A nanobody against a Haloferax ArsR family regulator

The starting design is a 118-residue nanobody (VHH) that rests all three of its CDR loops on an ArsR family transcriptional regulator from Haloferax. Every structure and binding outcome here is a computational prediction, and none comes from an assay. Residues are numbered sequentially along each chain, without an antibody numbering scheme.

Target sequence: MTSNMSGEPHTARSDRESLDQLFALLSHHYRRQILVLLAASNPRTVDAVTQVCLGSREGGREEERIRIGLHHVHLPKLEAEGYLEWDQTTDTIRRGQDFEAIEPALELLTAHPDALPGTWP

Starting design: EVQLQASGGGLVQPGGSLRLSCAASGINFRFDIMSWYRQAPGKQREVVATIYLVLGPKYQDSVEGRFTISRDMAKNTVYLQMNSLKPEDTAVYFCNAQLQSLDVKEYWGQGTQVTVSS

In CDR1, R30 makes a backbone hydrogen bond with target A40 and a salt bridge with target E107, while D32 pairs with target R44 and touches target V52. In CDR2, L53 and V54 lie against the target helix bearing Q33, V36 and L37, and Y52 and K58 meet target G55 and S56. In CDR3, Q100, S101 and L102 follow the target loop from P43 to T45. Each variant is built on, and compared with, the best design so far, called the parent sequence. All substitutions are in the binder.

L53Y/L102Y brings a large predicted impairment of binding. In the parent, L53 rests on target V36 and L102 on target P43 and R44. With tyrosines there, the binder has no reliable modelled position. The rings may be too bulky for sites that accommodate leucine, though either could be responsible.

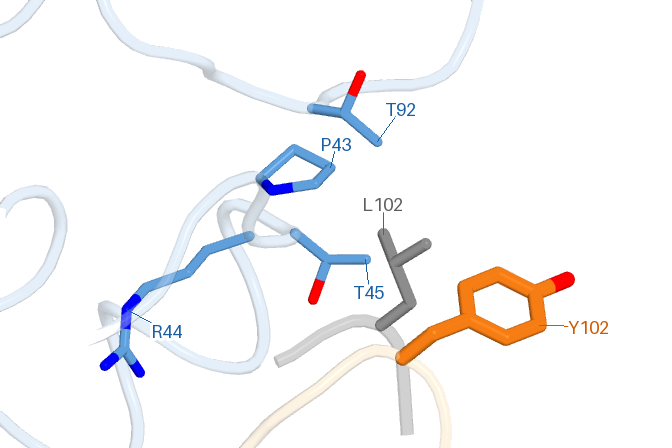
L102Y on the parent's pose near target P43, R44 and T45, with the old side chain gray, the new one orange and target residues blue. The close-ups each come from a single predicted structure, whose polar contacts are dashed; the description keeps to bonds found in a majority of the models.

With Y52R, the binder is expected to rank far below the parent. The tyrosine lies against target G55, whereas the arginine finds no lasting contact. Nearby, binder V54 gains packing on target V52 but loses its backbone hydrogen bond to target Q33. A flat ring can cover the exposed backbone of a glycine, and in this setting a flexible, charged chain appears to be a poor replacement.

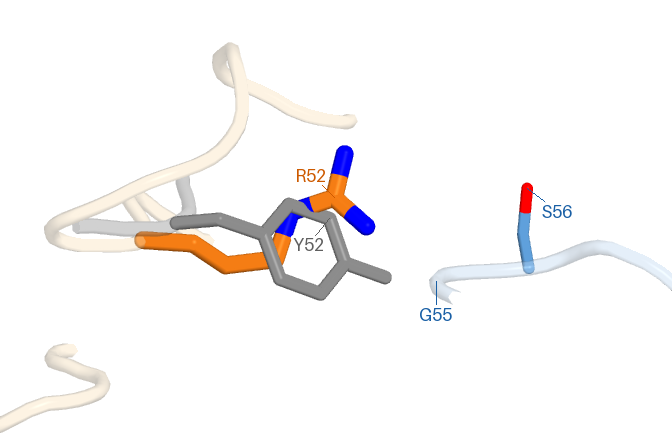
Y52R beside target G55 and S56.

The R30L/D32Y/L53H variant's predicted affinity falls sharply. It removes the charges that pair with target E107 and R44 and puts a polar ring where leucine meets target V36. No dependable pose emerges, and the cost cannot be divided among these changes.

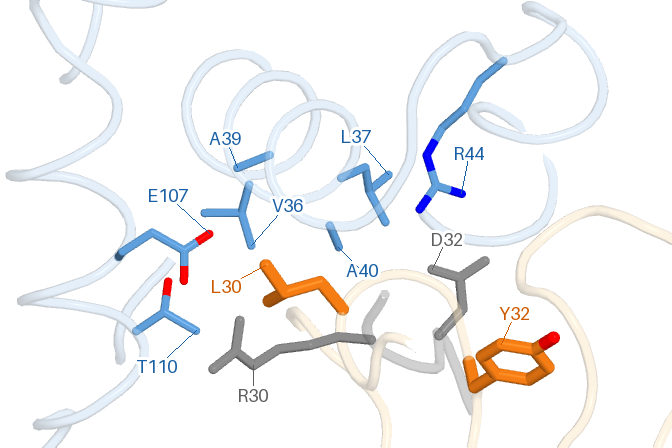
D32Y and R30L on the parent's pose, with target V36, A40, R44 and E107.

Relative to the parent, L53M/L102R is predicted to bind much worse, and its placement is uncertain. Methionine keeps the hydrophobic character that meets target V36 but changes its shape. Arginine brings a positive charge to where L102 lies against target P43 and R44, so repulsion from R44 is one plausible contributor.

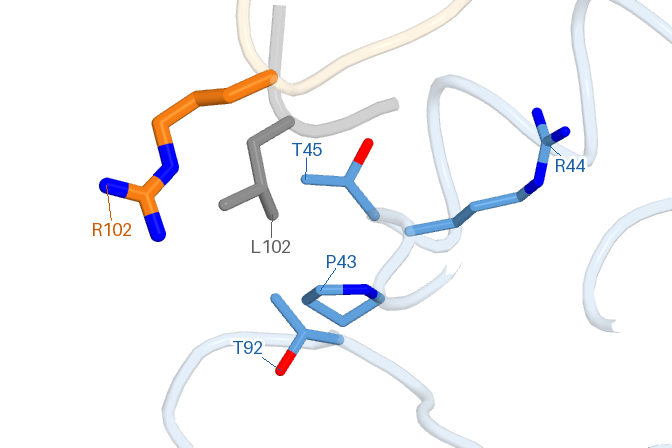
L102R on the parent's pose, with target P43, R44, T45 and T92.

L53D is a severe impairment as modelled, again without a settled pose. As a lone substitution, it shows that a change at position 53 is enough to unsettle the model. Leucine covers the nonpolar side chain of target V36, while aspartate there would presumably shed water without gaining a charged partner.

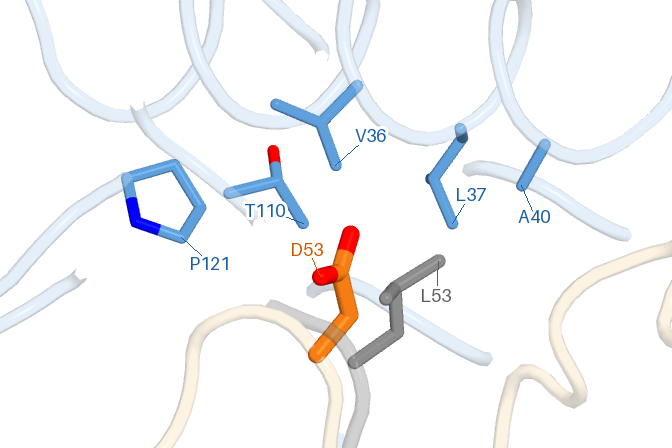
L53D on the parent's pose, with target V36, L37, A40 and P121.

With S101G/K105V, the binder is expected to rank above the parent. Glycine keeps the backbone-to-backbone hydrogen bond with target T45, although the serine's additional bond to that residue goes. Position 105 has no persistent contact as either lysine or valine. The contacts do not explain the gain, which might come from how CDR3 folds. Both substitutions are carried forward.

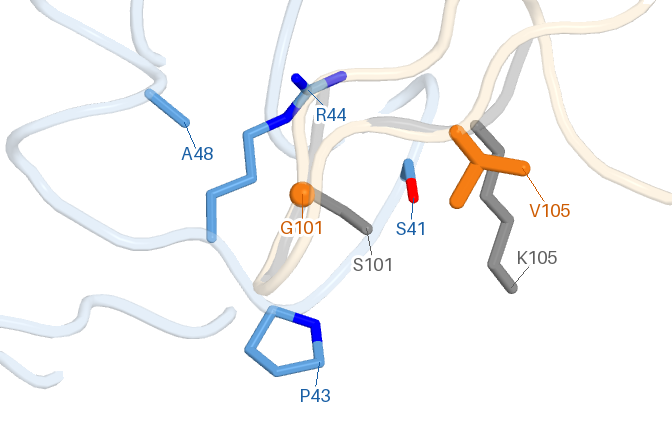
S101G and K105V, with target S41, P43, R44 and A48.

The L53I/Q100M variant's predicted affinity is roughly maintained. Isoleucine rests on target V36 as leucine does, suggesting that a similar branched hydrocarbon serves. Methionine preserves the backbone hydrogen bond to target R44 and extends the packing from target V52 to A48 and Q51, while binder L99 loses touch with target S41. The wider contact brings no net advantage, and the parent stays.

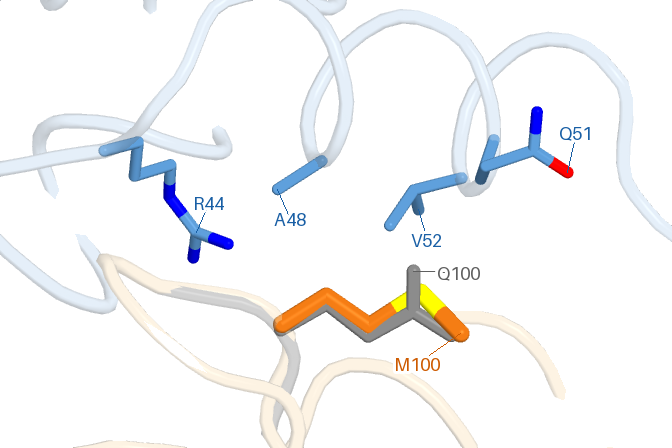
Q100M with target R44, A48, Q51 and V52.

Relative to the parent, Q100R is predicted to bind better. Like glutamine, arginine has a backbone hydrogen bond to target R44 and lies against target V52. The unchanged contacts leave the gain unexplained, though a positive charge may suit a target that is acidic overall. Q100R joins the parent sequence.

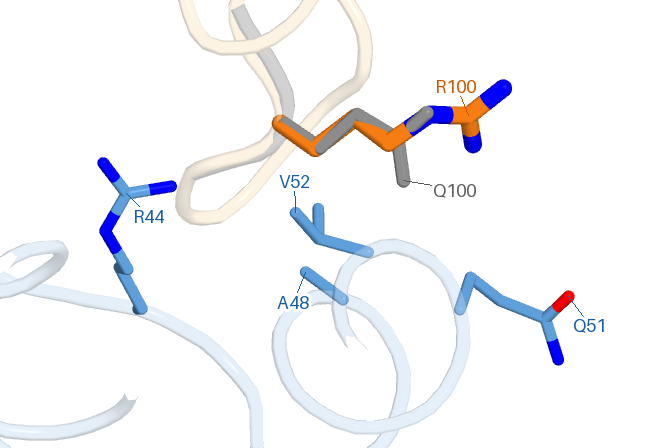
Q100R with target R44, A48, Q51 and V52.

Y52R, on this updated parent, is a large predicted impairment. The tyrosine's contact with target G55 is given up, and this time the binder has no trustworthy pose at all. The CDR3 changes evidently do not compensate for exchanging the ring for arginine.

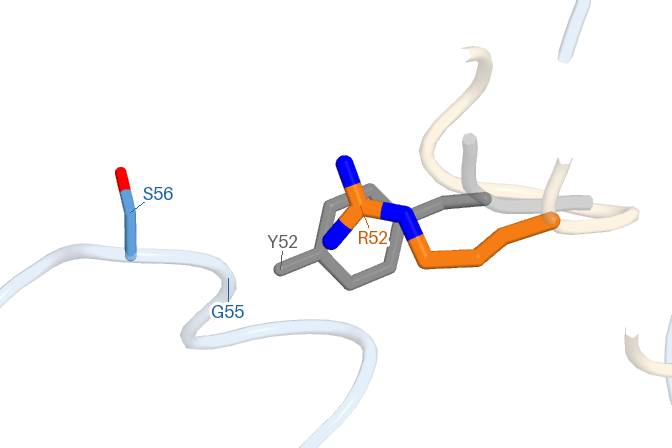
Y52R in the updated parent, beside target G55 and S56.

With Y52N/L55E/L99F, the binder is expected to rank far below the parent. Asparagine trades packing on target G55 for a hydrogen bond to the backbone of target V52. Binder L55 only grazes target Q33 and residues 52 to 55, and glutamate likewise only grazes 54 to 56. F99 keeps the contact with target S41, and binder L53, V54 and R100 gain contacts with target L37, V52 and Q51, respectively. These additions may fail to repay the loss of the ring or the introduction of an acid near an acidic protein.

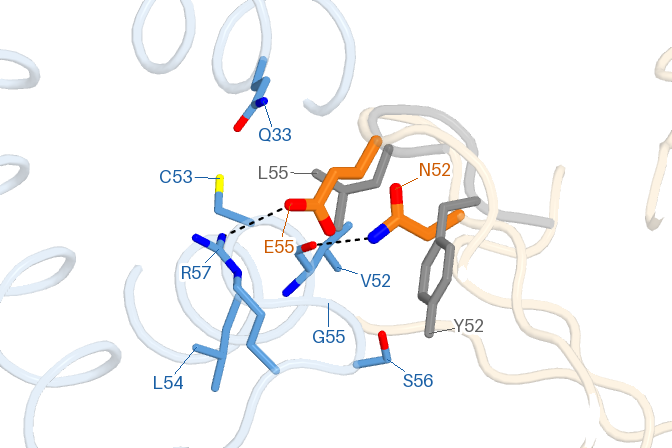
L55E and Y52N, with target Q33, V52, G55 and S56.

The R30P/Y52R/L55G variant's predicted affinity increases, and its pose shifts. Proline gives up the arginine's contacts with target A40 and E107 and settles on target V36. Binder N28 now hydrogen-bonds to and packs against E107, and binder F29 gains target A39. Binder L53 and V54 leave V36, and V54 also leaves target L37. R52 only brushes target G55 and S56, and the new glycine only brushes S56.

Y52R, twice costly alone, is thus acceptable in this company. Proline may stiffen CDR1 while glycine lets CDR2 adjust, giving an arrangement that no longer depends on the tyrosine. No variant separates those effects, and all three substitutions are carried forward.

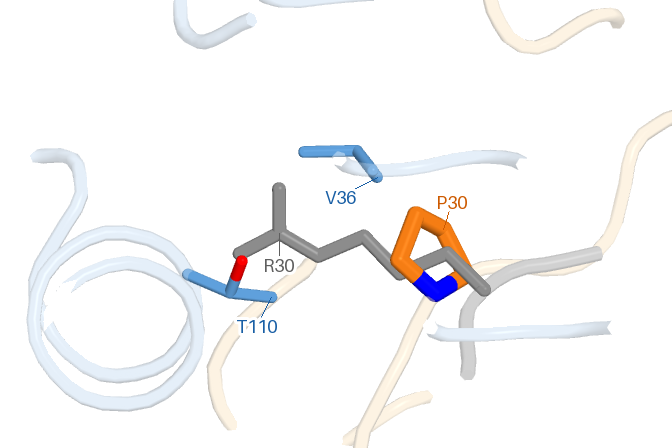
R30P with target V36 and T110, the old binder laid onto the new pose.

Relative to this new parent, D32K/V54T is predicted to bind much worse, with no well-defined pose. Lysine turns the salt bridge with target R44 into a meeting of like charges. Threonine keeps valine's shape but adds a hydroxyl where it packs on target Q33, V52 and G55. Either change could be costly.

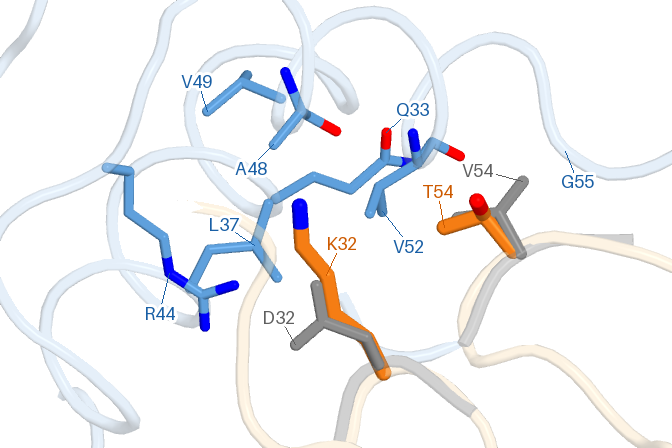
V54T and D32K on the parent's pose, with target Q33, R44, V52 and G55.

L53K/L99I/R100S is a large computed impairment, and the model cannot place it with assurance. L53 now lies against target V52 and P121, nonpolar partners that seem ill suited to lysine's charge. The variant also alters the branching of L99, which meets target S41, and shortens R100, whose backbone hydrogen bond goes to target R44. The lysine is therefore only one suspect.

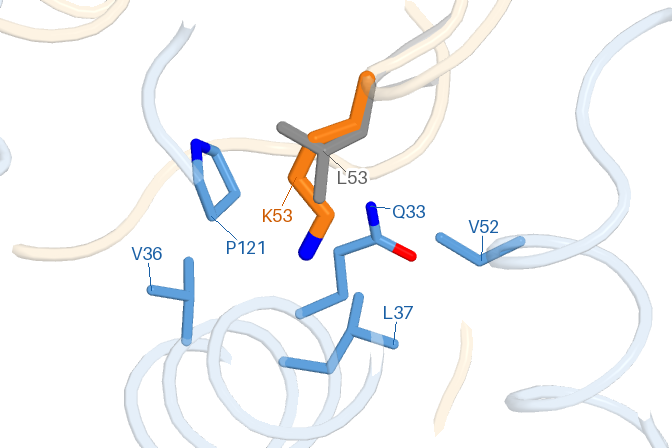
L53K on the parent's pose, with target V36, V52 and P121.

With F29N/R100W/G101H, the binder is expected to rank far below the parent and lacks a credible pose. F29 spans two target helices, touching A39 and A40 on one and E103, L106, E107 and T110 on the other. A small, polar asparagine would probably leave much of that surface uncovered. Tryptophan and histidine also add rings beside the target's R44 loop, which G101 only skims, so crowding may contribute.

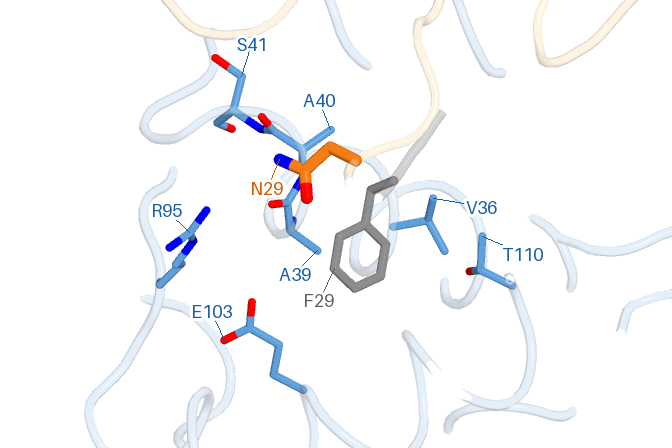
F29N on the parent's pose, with target A39, A40, E103 and T110.

The P30R/R52F/R100E variant's predicted affinity drops steeply, leaving no reliable pose. It removes the proline from target V36, places a ring near target G55 and S56, and reverses the charge at position 100, beside target R44. Arginine at position 30 belongs to the starting design, but it may not fit the shifted arrangement.

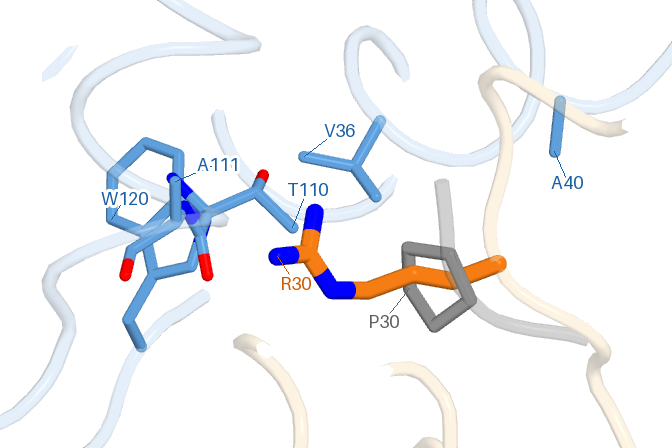
P30R on the parent's pose, with target V36, A40 and T110.

Relative to the parent, P30K/R52F/P57K is predicted to bind much worse. Phenylalanine packs on target G55 and S56 more fully than arginine, binder V54 regains target L37 and P121, and binder G101 recovers its backbone bond with target T45. However, K30 leaves target V36 and hardly reaches A40, and K57, replacing a proline with no steady contact, only grazes S56. Binder N28 loses target E107, and F29 loses target A39. The pattern suggests that the CDR1 contacts are worth more than those recovered elsewhere.

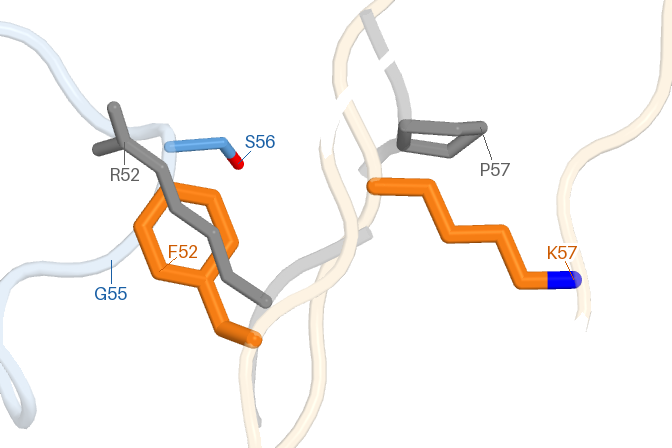
R52F and P57K, with target G55 and S56.

F29L/V54I/L99M is a large predicted impairment. Leucine keeps target A39, A40 and E107 but does not reach E103, L106 or T110. I54 trades target G55 for L37 and P121, M99 adds target A40, and binder L53 and M73 gain target V36 and A111, respectively. Meanwhile binder N28 loses target E107 and P30 loses V36. Once more, a looser CDR1 accompanies a poorer prediction despite new packing elsewhere.

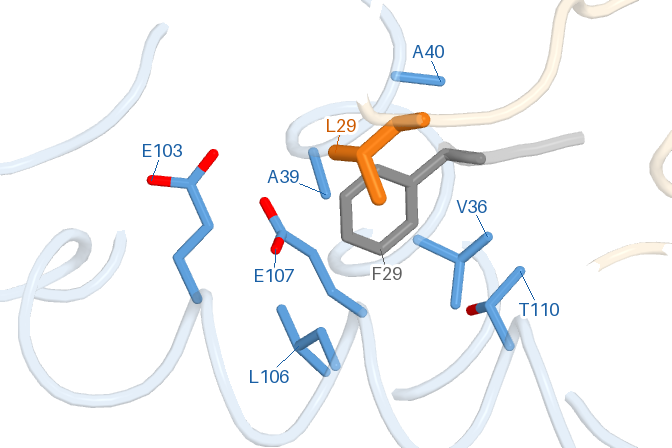
F29L with target A39, A40, L106, E107 and T110.

With N28K/F29M, the binder is expected to rank alongside the parent. Lysine replaces the asparagine's hydrogen bond to target E107 with a salt bridge. Methionine retains target A39, A40, L106, E107 and T110, exchanging E103 for V36. With E107 still engaged, position 29 seems to need hydrophobic reach more than an aromatic ring. The parent is retained.

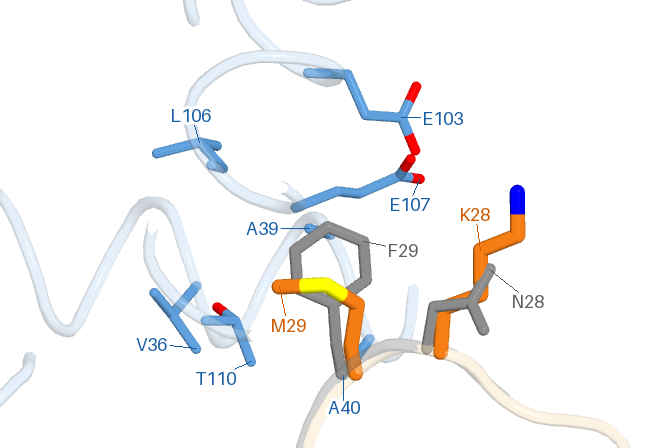
F29M and N28K, with target V36, A39, L106, E107 and T110.

The D32T/R52Q variant's predicted affinity decreases greatly, and no secure pose remains. Threonine cannot reproduce the aspartate's salt bridge with target R44. Because R52 makes only glancing contact with target G55 and S56, the lost bridge is the likelier cause, although the substitutions are not tested separately.

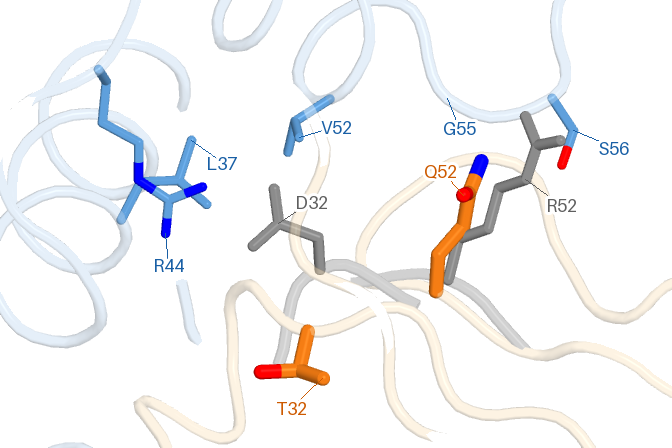
D32T and R52Q on the parent's pose, with target R44, V52, G55 and S56.

The best design overall carries R30P/Y52R/L55G/Q100R/S101G/K105V. It is predicted to bind far better than the starting design, with a confidently modelled interface.

Final design: EVQLQASGGGLVQPGGSLRLSCAASGINFPFDIMSWYRQAPGKQREVVATIRLVGGPKYQDSVEGRFTISRDMAKNTVYLQMNSLKPEDTAVYFCNAQLRGLDVVEYWGQGTQVTVSS

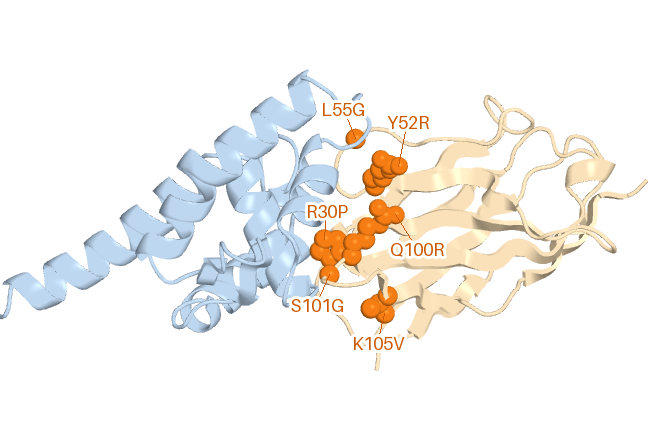
The final complex, with the target pale blue, the binder pale orange and side chains that differ from the start as orange spheres.

For this target, the predictions favor a binder anchored through CDR1. That means a long hydrophobic side chain at position 29 between the target's A39 and L106 helices, a hydrogen-bond donor or positive charge at 28 for target E107, and proline at 30 against target V36. They also favor aspartate at 32 opposite target R44, since every variant lacking it loses its pose, though always with other substitutions present.

In CDR2, the predictions favor branched hydrophobic residues at 53 and 54 against target Q33, V52 and P121, while binder G56 makes a backbone hydrogen bond to target S56. Arginine at 52 fares well only together with proline at 30 and glycine at 55. In CDR3, the favored set is leucine at 99 on target S41, arginine at 100 beside target R44, glycine at 101 together with valine at 105, and leucine at 102 on target P43 and T92. Framework M73 and A74 extend the interface over target T110, A111 and P113. The changes to avoid, as modelled, are charge at 53, loss of the acid at 32, a shorter side chain at 29, and extra packing elsewhere that comes at the expense of CDR1.